User: The target is a putative low-complexity protein from Cyanophyceae: MDVKELVDRYAAGDRTFSEIDLSKADLQQVDLSQCNFNGANLSGCDLRGADLRQASLAEANLSWANLEGAHLLEASLNGANLEGANLNKALLDGANLFGANLTRADLRGADLKMADLTEADLSFANLDGANLWGAYLTGTKVKYAIGLQTVNPPDDESE

The starting antibody Fv, numbered sequentially along each chain, is: VH: QVQLKESGPDLVQPSQTLSLTCTVSGFSLTKYIVHWVRQPPGKGLEWVGTLYRRGRARYNSALKSRLSISRDTSKNQVFLKLSSLETEDTAMYYCTRLGGGSEGSNYFDYWGQGTSVTVSS VL: DIQMTQTTSSLSASLGDRVTFSCRASQDINKFLNWYQQKPDGTVKLLIFYASKLASGVPSRFSGSGSGTDYSLTIANLEQEDFATYFCQQSSSYPLTFGSGTKLEIK

Predicted complex (target, then binder):
């Protein structure tokens, strides 16, 4: 499948794209909200500013994808491979990242408010400036992660 | 006005199945993780199990073979079923919500008042 | 599994005293350590999270400290309502585990 076919099918109301291969595709600012990309190969894709709100990306391959500023509000990314992905300033409010591989991911300035990172792997990830308010991090691997302790500056009066 | 309230029988017999309900209000079960925690008389708190936001459960390994945790999101209810009851299952049972602060830590921010269960003859 | 140890089962103190509760984890929990108060009627509330952060509505006479495996809760200027049981709990990994609790009794 190529990008033109994807966009045409989306415009026709199709939301089912599980297990497709769109590796290295240019998907900048494309509206893909509520799509099912479960198990899809999106490795190395350019997804900057793409709308993936409420998309299902369970176990998708997003390794080394560029998701800078992508809209991922309440997206399902459980078990997804996000190794080395650029998530700088990505909007992940309420996203399901349960068990996701975020090793080496760039999460600087990401909005992870209320995200579920339970049992995710953040080894070598950069979280500087990320918003983790309300996020679930129990069981998360954090070996050599940068900025986790500085993500939430020591403001004892945060109300 | 976040609230959790446990309900169920206060006296059950060995070998029967315990059925408890946690009724929640002020938050959505699809947005928050809920736990069951119990306290045997004169003892400490013991984690029983977890209900994740997507409805899957995780169980204390010592109870796993006898334990089921489920929900009905339309009724704002979480259920605990513990089969093959033993007198050692006598405890105060709590449901509690797992929250998080801006530093990424998790903690039980709201608790039910607890419901007392006695497993006896 | 991470074991949480509170070696002192009870403390006795008078109104106005300063008391410290200790809690030790069997491995480094990276300050993912919470403290709870359990009143005699069984009600439980959060006091401290992330080792040292005060929960909303908790008086400033409560404080927490520690890192790695060793943590403490301190109550300054004890008041009548502070006579309760205090539990630590780790949230670093599942299974979530609690200390056995320390009961604070009036002397």
């Amino acid at each position: 499948m190529d990008v033109k076919e994807l966009v045409d099918r989306y415009a026709a109301g199709d939301r089912t794209f599980s297990e497709i291969d769109l590796s290295k595709a240019d998907l900048q600012q494309v509206d893909l909200s509520q799509c099912n990309f479960n198990g899809a190969n999106l490795s190395g894709c350019d997804l900057r500013g793409a709308d993936l709100r409420q998309a299902s990306l369970a176990e998708a391959n997003l390794s080394w994808a560029n998701l800078e500023g992508a809209h991922l509000l309440e997206a399902s990314l459980n078990g997804a491979n996000l190794e080395g992905a650029n998530l700088n300033k990505a909007l992940l409010d309420g996203a399901n990242l349960f068990g996701a591989n975020l090793t080496r991911a760039d999460l600087r300035g990401a909005d992870l408010k209320m995200a579920d990172l339970t049992e995710a792997d953040l080894s070598f990830a950069n979280l500087d400036g990320a918003n983790l308010w309300g996020a679930y991090l129990t069981g998360t691997k954090v070996k050599y992660a940068i900025g986790l302790q500085t993500v939430n500056p020591p403001d004892d009066e945060s109300e | 006005q976040v609230q959790l309230k446990e309900s169920g029988p206060d006296l059950v017999q060995p070998s029967q199945t315990l059925s408890l309900t946690c009724t929640v209000s002020g938050f959505s079960l699809t947005k928050y993780i809920v736990h069951w925690v119990r306290q045997p008389p004169g003892k400490g708190l013991e984690w029983v199990g977890t209900l994740y936001r997507r409805g899957r459960a995780r169980y204390n390994s010592a109870l796993k073979s006898r334990l089921s945790i489920s929900r009905d999101t339309s009724k704002n209810q979480v259920f605990l079923k513990l089969s093959s009851l033993e007198t050692e299952d006598t405890a105060m049972y709590y449901c509690t919500r797992l929250g998080g602060g801006s530093e990424g830590s998790n903690y039980f921010d709201y608790w039910g008042q607890g419901t007392s269960v006695t497993v006896s003859s | 599994d991470i074991q949480m140890t509170q070696t002192t089962s009870s403390l006795s103190a008078s109104l106005g005293d300063r008391v410290t509760f200790s809690c030790r984890a069997s491995q480094d929990i990276n300050k993912f350590l919470n403290w709870y108060q359990q009143k005699p009627d069984g009600t439980v509330k959060l006091l401290i999270f992330y080792a040292s952060k005060l929960a909303s509505g908790v008086p400033s006479r409560f404080s927490g400290s520690g890192s790695g495996t060793d943590y403490s809760l301190t109550i300054a200027n004890l008041e009548q309502e502070d006579f309760a049981t205090y539990f630590c709990q780790q949230s670093s990994s599942y299974p979530l585990t609690f200390g056995s609790g320390t009961k604070l009794e009036i002397k």

Reply: All structures and binding effects here are model predictions, so experiments might show something different.

User: The first step pairs heavy p.Tyr32Phe with heavy p.Gly101Ser. Tyr32 rests against target Met114, and Gly101 grazes target Leu132, Trp133 and Gly134. What happens?

Reply: Computed binding goes down, so the starting design remains the running best. Both new residues keep the old contacts, but heavy Arg53 loses its hydrogen bond to the target Ala95 backbone. The local contacts don't explain why.

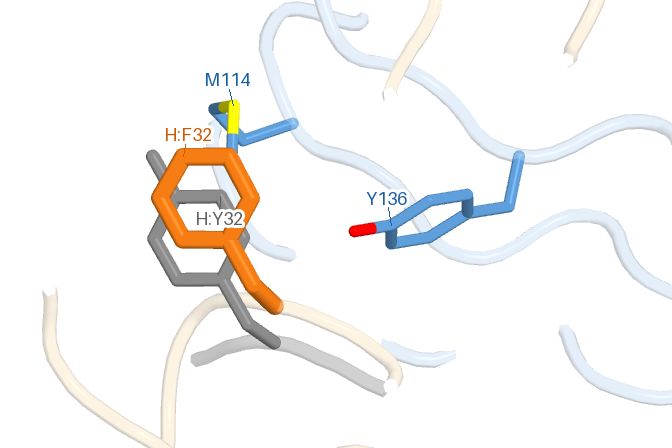
Heavy p.Tyr32Phe near target Met114 and Tyr136, with the old side chain gray, the new orange and target residues blue. Each close-up shows one of several predicted models, with close polar atoms joined by dashes; the text follows the consensus of the predictions, so the two can differ.

User: What about heavy p.Ile33His, p.Tyr52Phe and p.Gly100Arg? Ile33 packs and makes a backbone hydrogen bond with target Tyr136, Tyr52 lies against target Phe98 and Thr118, and Gly100 bonds backbone to backbone with target Gly134.

Reply: The trio is predicted to stabilize the complex and becomes the running best. His33 adds a hydrogen bond to target Thr118, and Phe52 preserves the packing. Arg100 bonds to the backbones of target Met114 and Gly134 and packs against both and Tyr136. These gains plausibly outweigh the contacts heavy Tyr32 and Arg53 lose, though no substitution earns the credit alone.

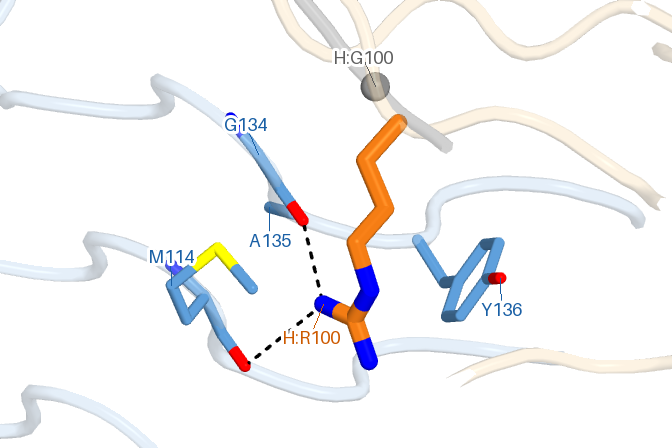
Heavy p.Gly100Arg with target Met114, Gly134, Ala135 and Tyr136.

User: Next come heavy p.Phe52Arg, heavy p.Gly101Ala and light p.Phe32Tyr. Phe52 covers target Phe98 and Thr118, Gly101 now shares a backbone hydrogen bond with target Gly134, and Phe32 brushes target Val142.

Reply: They are predicted to diminish binding sharply and are dropped. No reliable pose emerges, but replacing a packed ring with a charge may be costly.

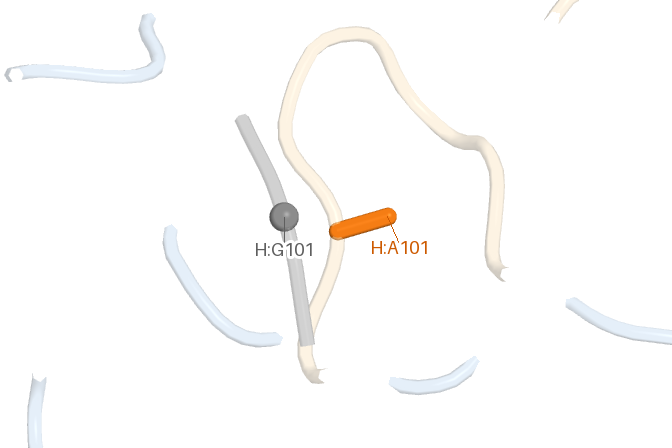
Heavy p.Gly101Ala, with no target residue close enough to draw.

User: And heavy p.Arg53Met, heavy p.Gly99Tyr and light p.Ser93Thr? All the old contacts are faint: Arg53 with target Gly94, Met114, Asp116 and Tyr136, Gly99 with Tyr136, and Ser93 with Gly139.

Reply: Computed binding falls steeply, leaving the running best unchanged. The pose is uncertain, and such faint contacts explain little. Tyrosine might be too bulky to replace that glycine.

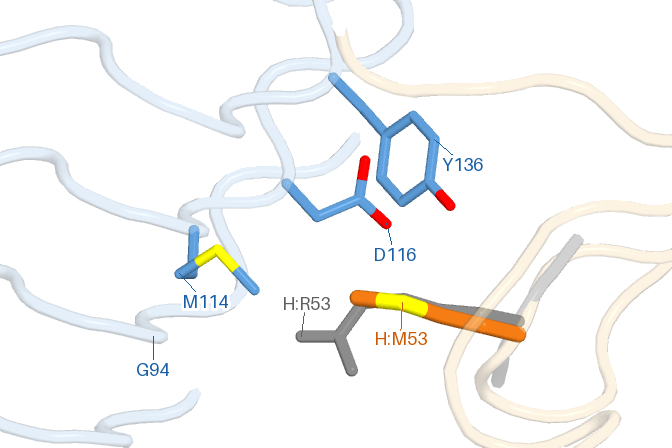
Heavy p.Arg53Met beside target Gly94, Met114, Asp116 and Tyr136.

User: How do heavy p.His33Val and p.Arg100Asn fare? His33 hydrogen-bonds to target Thr118 and Tyr136, and Arg100 to Met114 and Gly134.

Reply: This pair is predicted to destabilize the complex greatly and is discarded. There is no dependable pose, but valine's side chain cannot hydrogen-bond, and asparagine probably lacks arginine's reach.

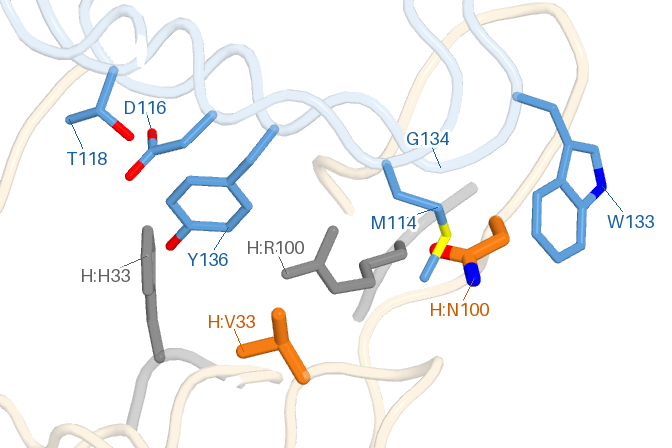
Heavy p.Arg100Asn and p.His33Val amid target Met114, Asp116, Thr118, Trp133, Gly134 and Tyr136.

User: Consider heavy p.Leu98Asp and p.Asn106Asp. Both old residues pack against target Tyr136 and Thr138, and Asn106 bonds to the backbones of target Ala135, Leu137 and Thr138.

Reply: Computed binding drops far below the running best, which stands. The antibody cannot be placed with confidence. Burying carboxylates is probably expensive, and aspartate cannot donate hydrogen bonds to backbone carbonyls as asparagine can.

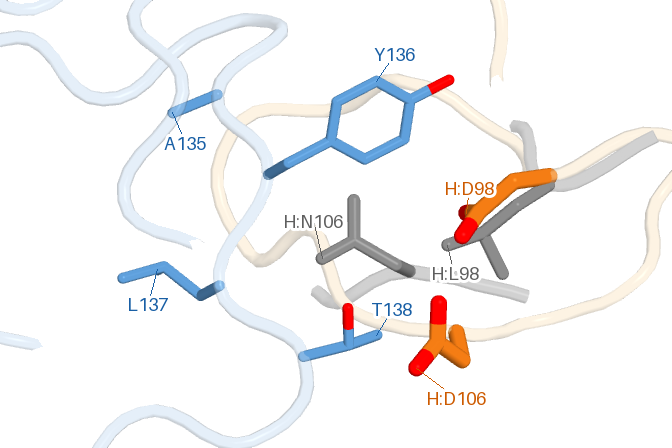
Heavy p.Asn106Asp and p.Leu98Asp overlaid on the earlier pose, with target Ala135, Tyr136, Leu137 and Thr138.

User: What if heavy p.Asn106Tyr comes with light p.Asn30Ser? Asn106 has those same backbone bonds, while Asn30 leans on target Val142.

Reply: The combination is predicted to diminish binding greatly and is set aside. No pose is trustworthy, though a large ring seems unlikely to reproduce the compact amide's bonds.

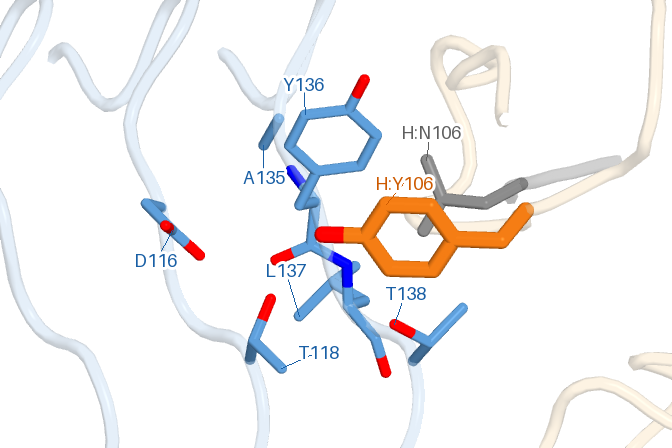
Heavy p.Asn106Tyr overlaid on the earlier pose, near target Asp116, Thr118 and Ala135 through Thr138.

User: Take heavy p.Tyr32Leu, heavy p.Gly101Asp and light p.Ser92Glu. Tyr32 skims target Tyr136, while Gly101 and Ser92 bond backbone to backbone with target Gly134 and Gly139, respectively.

Reply: A large fall in computed binding rules these out, and the pose is unresolved. The added negative charges may suit this acidic target poorly. Serine, alanine and aspartate at heavy 101 all accompany losses, so glycine's flexibility may also matter.

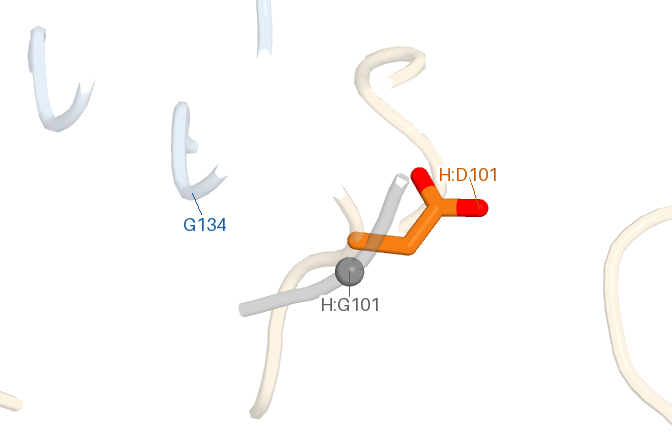
Heavy p.Gly101Asp overlaid on the earlier pose, beside target Gly134.

User: Suppose heavy p.Tyr32Leu joins heavy p.His33Lys instead. Tyr32 only grazes target Tyr136, whereas His33 packs against it and bonds to target Thr118.

Reply: They are predicted to destabilize the complex severely, so neither is kept. With no credible pose, I can only infer that flexible lysine replaces histidine's compact polar ring poorly. Leu32 could also contribute.

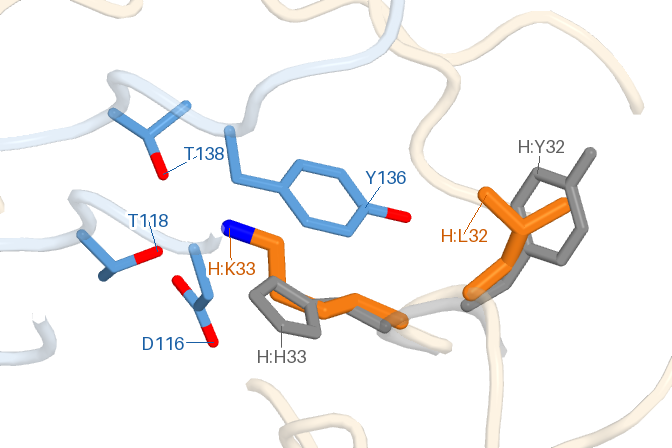
Heavy p.His33Lys and p.Tyr32Leu overlaid on the earlier pose, with target Asp116, Thr118, Tyr136 and Thr138.

User: What about heavy p.Phe52Thr and p.Arg54Met? Phe52 sits against target Phe98 and Thr118. Arg54 packs on target Asn96 and bonds to the Gly94 backbone.

Reply: Computed binding goes down sharply, and the running best holds. Thr52 scarcely reaches target Phe98, and Met54 merely brushes Asn96. Losing ring packing and a hydrogen bond likely outweighs new bonds elsewhere, including heavy His33 to target Asp116.

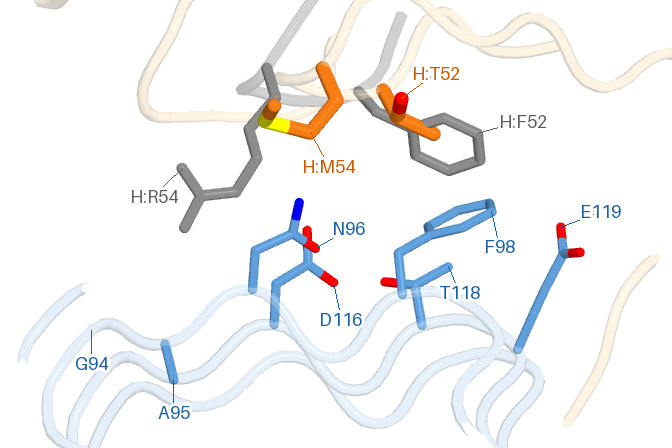
Heavy p.Arg54Met and p.Phe52Thr near target Gly94, Ala95, Asn96, Phe98, Asp116, Thr118 and Glu119.

User: Now heavy p.Arg58Lys, p.Arg100Tyr and p.Asn106Tyr. Arg58 forms a salt bridge with target Glu119, while Arg100 and Asn106 bond to the target backbone on either side of Tyr136.

Reply: These are predicted to diminish binding drastically and go no further. No convincing pose appears. Lysine keeps the charge, so disrupted backbone bonding by the tyrosines is the likelier cause.

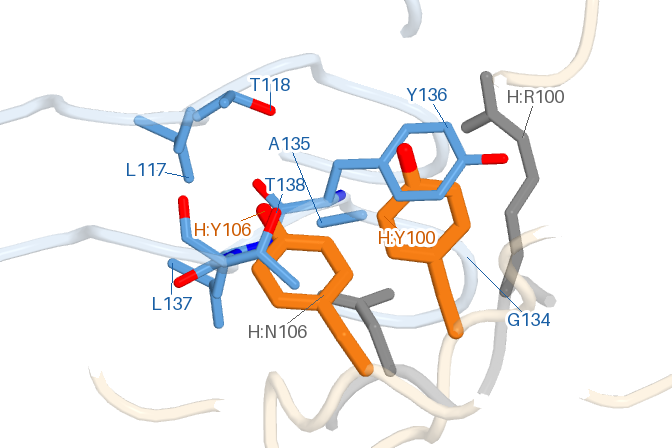
Heavy p.Asn106Tyr and p.Arg100Tyr overlaid on the earlier pose, with target Leu117, Thr118 and Gly134 through Thr138.

User: And heavy p.Arg54His with heavy p.Ser102Pro? Arg54 contacts target Gly94 and Asn96, and Ser102 lightly touches target Trp133.

Reply: Together they are predicted to boost binding greatly, giving a new running best. His54 keeps the packing and hydrogen-bonds to target Asn96 and Asp116. Pro102 still only grazes Trp133 but may stiffen heavy CDR3. Heavy Gly104 gains a bond to target Leu132, and heavy Asn106 and light Ser91 gain bonds to Thr138. Either substitution, or both, could be responsible.

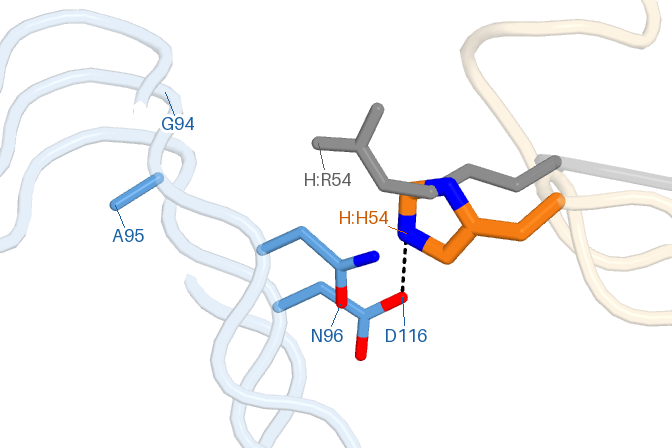
Heavy p.Arg54His with target Gly94, Ala95, Asn96 and Asp116.

User: How about heavy p.Tyr32Asn, p.Phe52Ile and p.Arg100Phe? Tyr32 skims target Tyr136, Phe52 packs against Phe98 and Thr118, and Arg100 bonds to Met114 and Gly134.

Reply: Computed binding plunges, so all are dropped. The pose is uncertain, but phenylalanine cannot make arginine's side-chain hydrogen bonds, and isoleucine probably covers less than a ring.

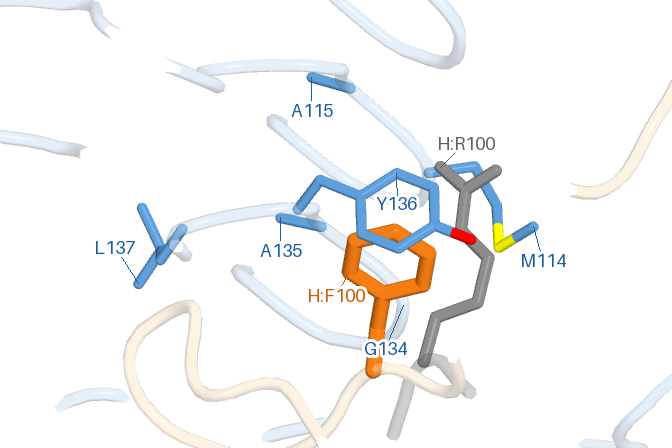
Heavy p.Arg100Phe overlaid on the earlier pose, with target Met114, Ala115 and Gly134 through Leu137.

User: Next are heavy p.Arg53Glu and p.Gly104Leu. Arg53 now forms a salt bridge with target Asp116 and packs on Tyr136, while Gly104 bonds backbone to backbone with target Leu132.

Reply: The pair is predicted to destabilize the complex, and the running best stays. Glu53 puts negative charge beside target Asp116, likely causing repulsion. Leu104 packs against target Leu137 and Leu148 but loses the backbone bond, and the recently gained bonds to Thr138 disappear.

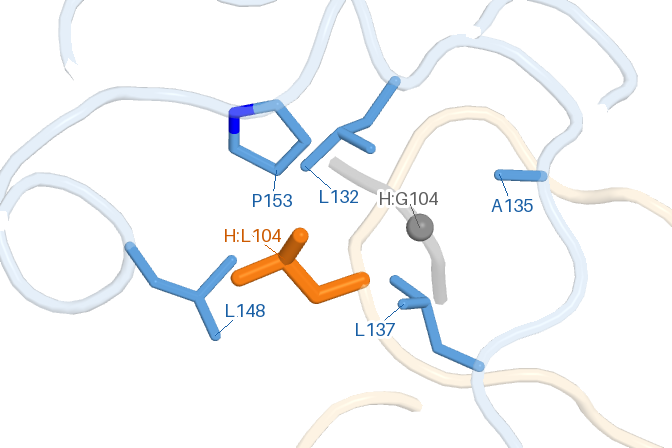
Heavy p.Gly104Leu among target Leu132, Ala135, Leu137, Leu148 and Pro153.

User: What of heavy p.Phe52Ile, heavy p.His54Tyr and light p.Tyr94Lys? Phe52 contacts target Phe98 and Thr118, His54 bonds to Asn96 and Asp116, and Tyr94 rests on Thr138 and Gly139.

Reply: Computed binding goes down steeply, so none is kept. Ile52 holds target Phe98 but loses Thr118, and Tyr54 packs without histidine's hydrogen bonds. Lys94 gains a salt bridge to target Glu119, apparently too little to compensate, especially as light Ser91 and Ser92 lose their backbone bonds.

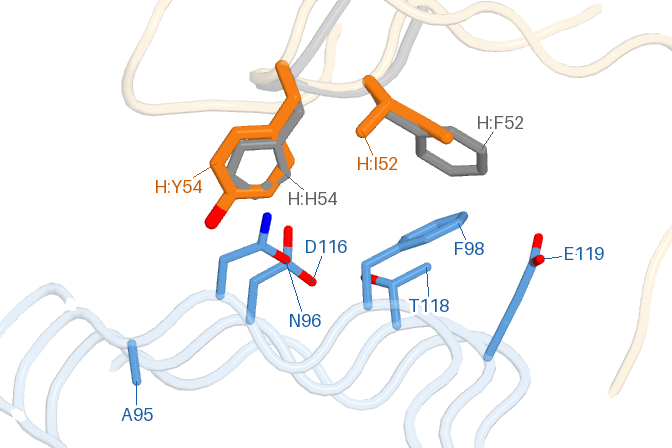
Heavy p.His54Tyr and p.Phe52Ile near target Ala95, Asn96, Phe98, Asp116, Thr118 and Glu119.

User: Which design is best overall, and what does this target want?

Reply: The best carries heavy p.Ile33His, p.Tyr52Phe, p.Arg54His, p.Gly100Arg and p.Ser102Pro. Its computed binding is far above the start, with a confidently modelled interface: VH: QVQLKESGPDLVQPSQTLSLTCTVSGFSLTKYHVHWVRQPPGKGLEWVGTLFRHGRARYNSALKSRLSISRDTSKNQVFLKLSSLETEDTAMYYCTRLGRGPEGSNYFDYWGQGTSVTVSS VL: DIQMTQTTSSLSASLGDRVTFSCRASQDINKFLNWYQQKPDGTVKLLIFYASKLASGVPSRFSGSGSGTDYSLTIANLEQEDFATYFCQQSSSYPLTFGSGTKLEIK

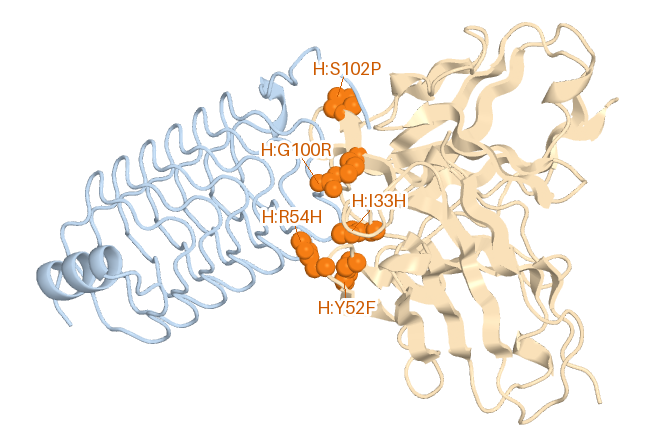
The final complex, with the target pale blue, the binder pale orange and side chains differing from the start as orange spheres.

Because substitutions always come in groups, individual preferences are inferences. The predictions favor surrounding target Tyr136 with heavy His33, Leu98, Arg100 and Asn106, the last two bonding to exposed target backbone. They favor an aromatic ring at heavy 52 against target Phe98 and Thr118, histidine at heavy 54 bridging Asn96 and Asp116, and arginines at heavy 53 and 58 facing Asp116 and Glu119.

Heavy CDR3 fares best with glycines at 101 and 104 and perhaps proline at 102, while light Ser91, Ser92 and Tyr94 hold target Thr138 and Gly139. The predictions disfavor adding acidic residues at the interface, losing the ring at heavy 52, and trading well-placed hydrogen bonds for bulk.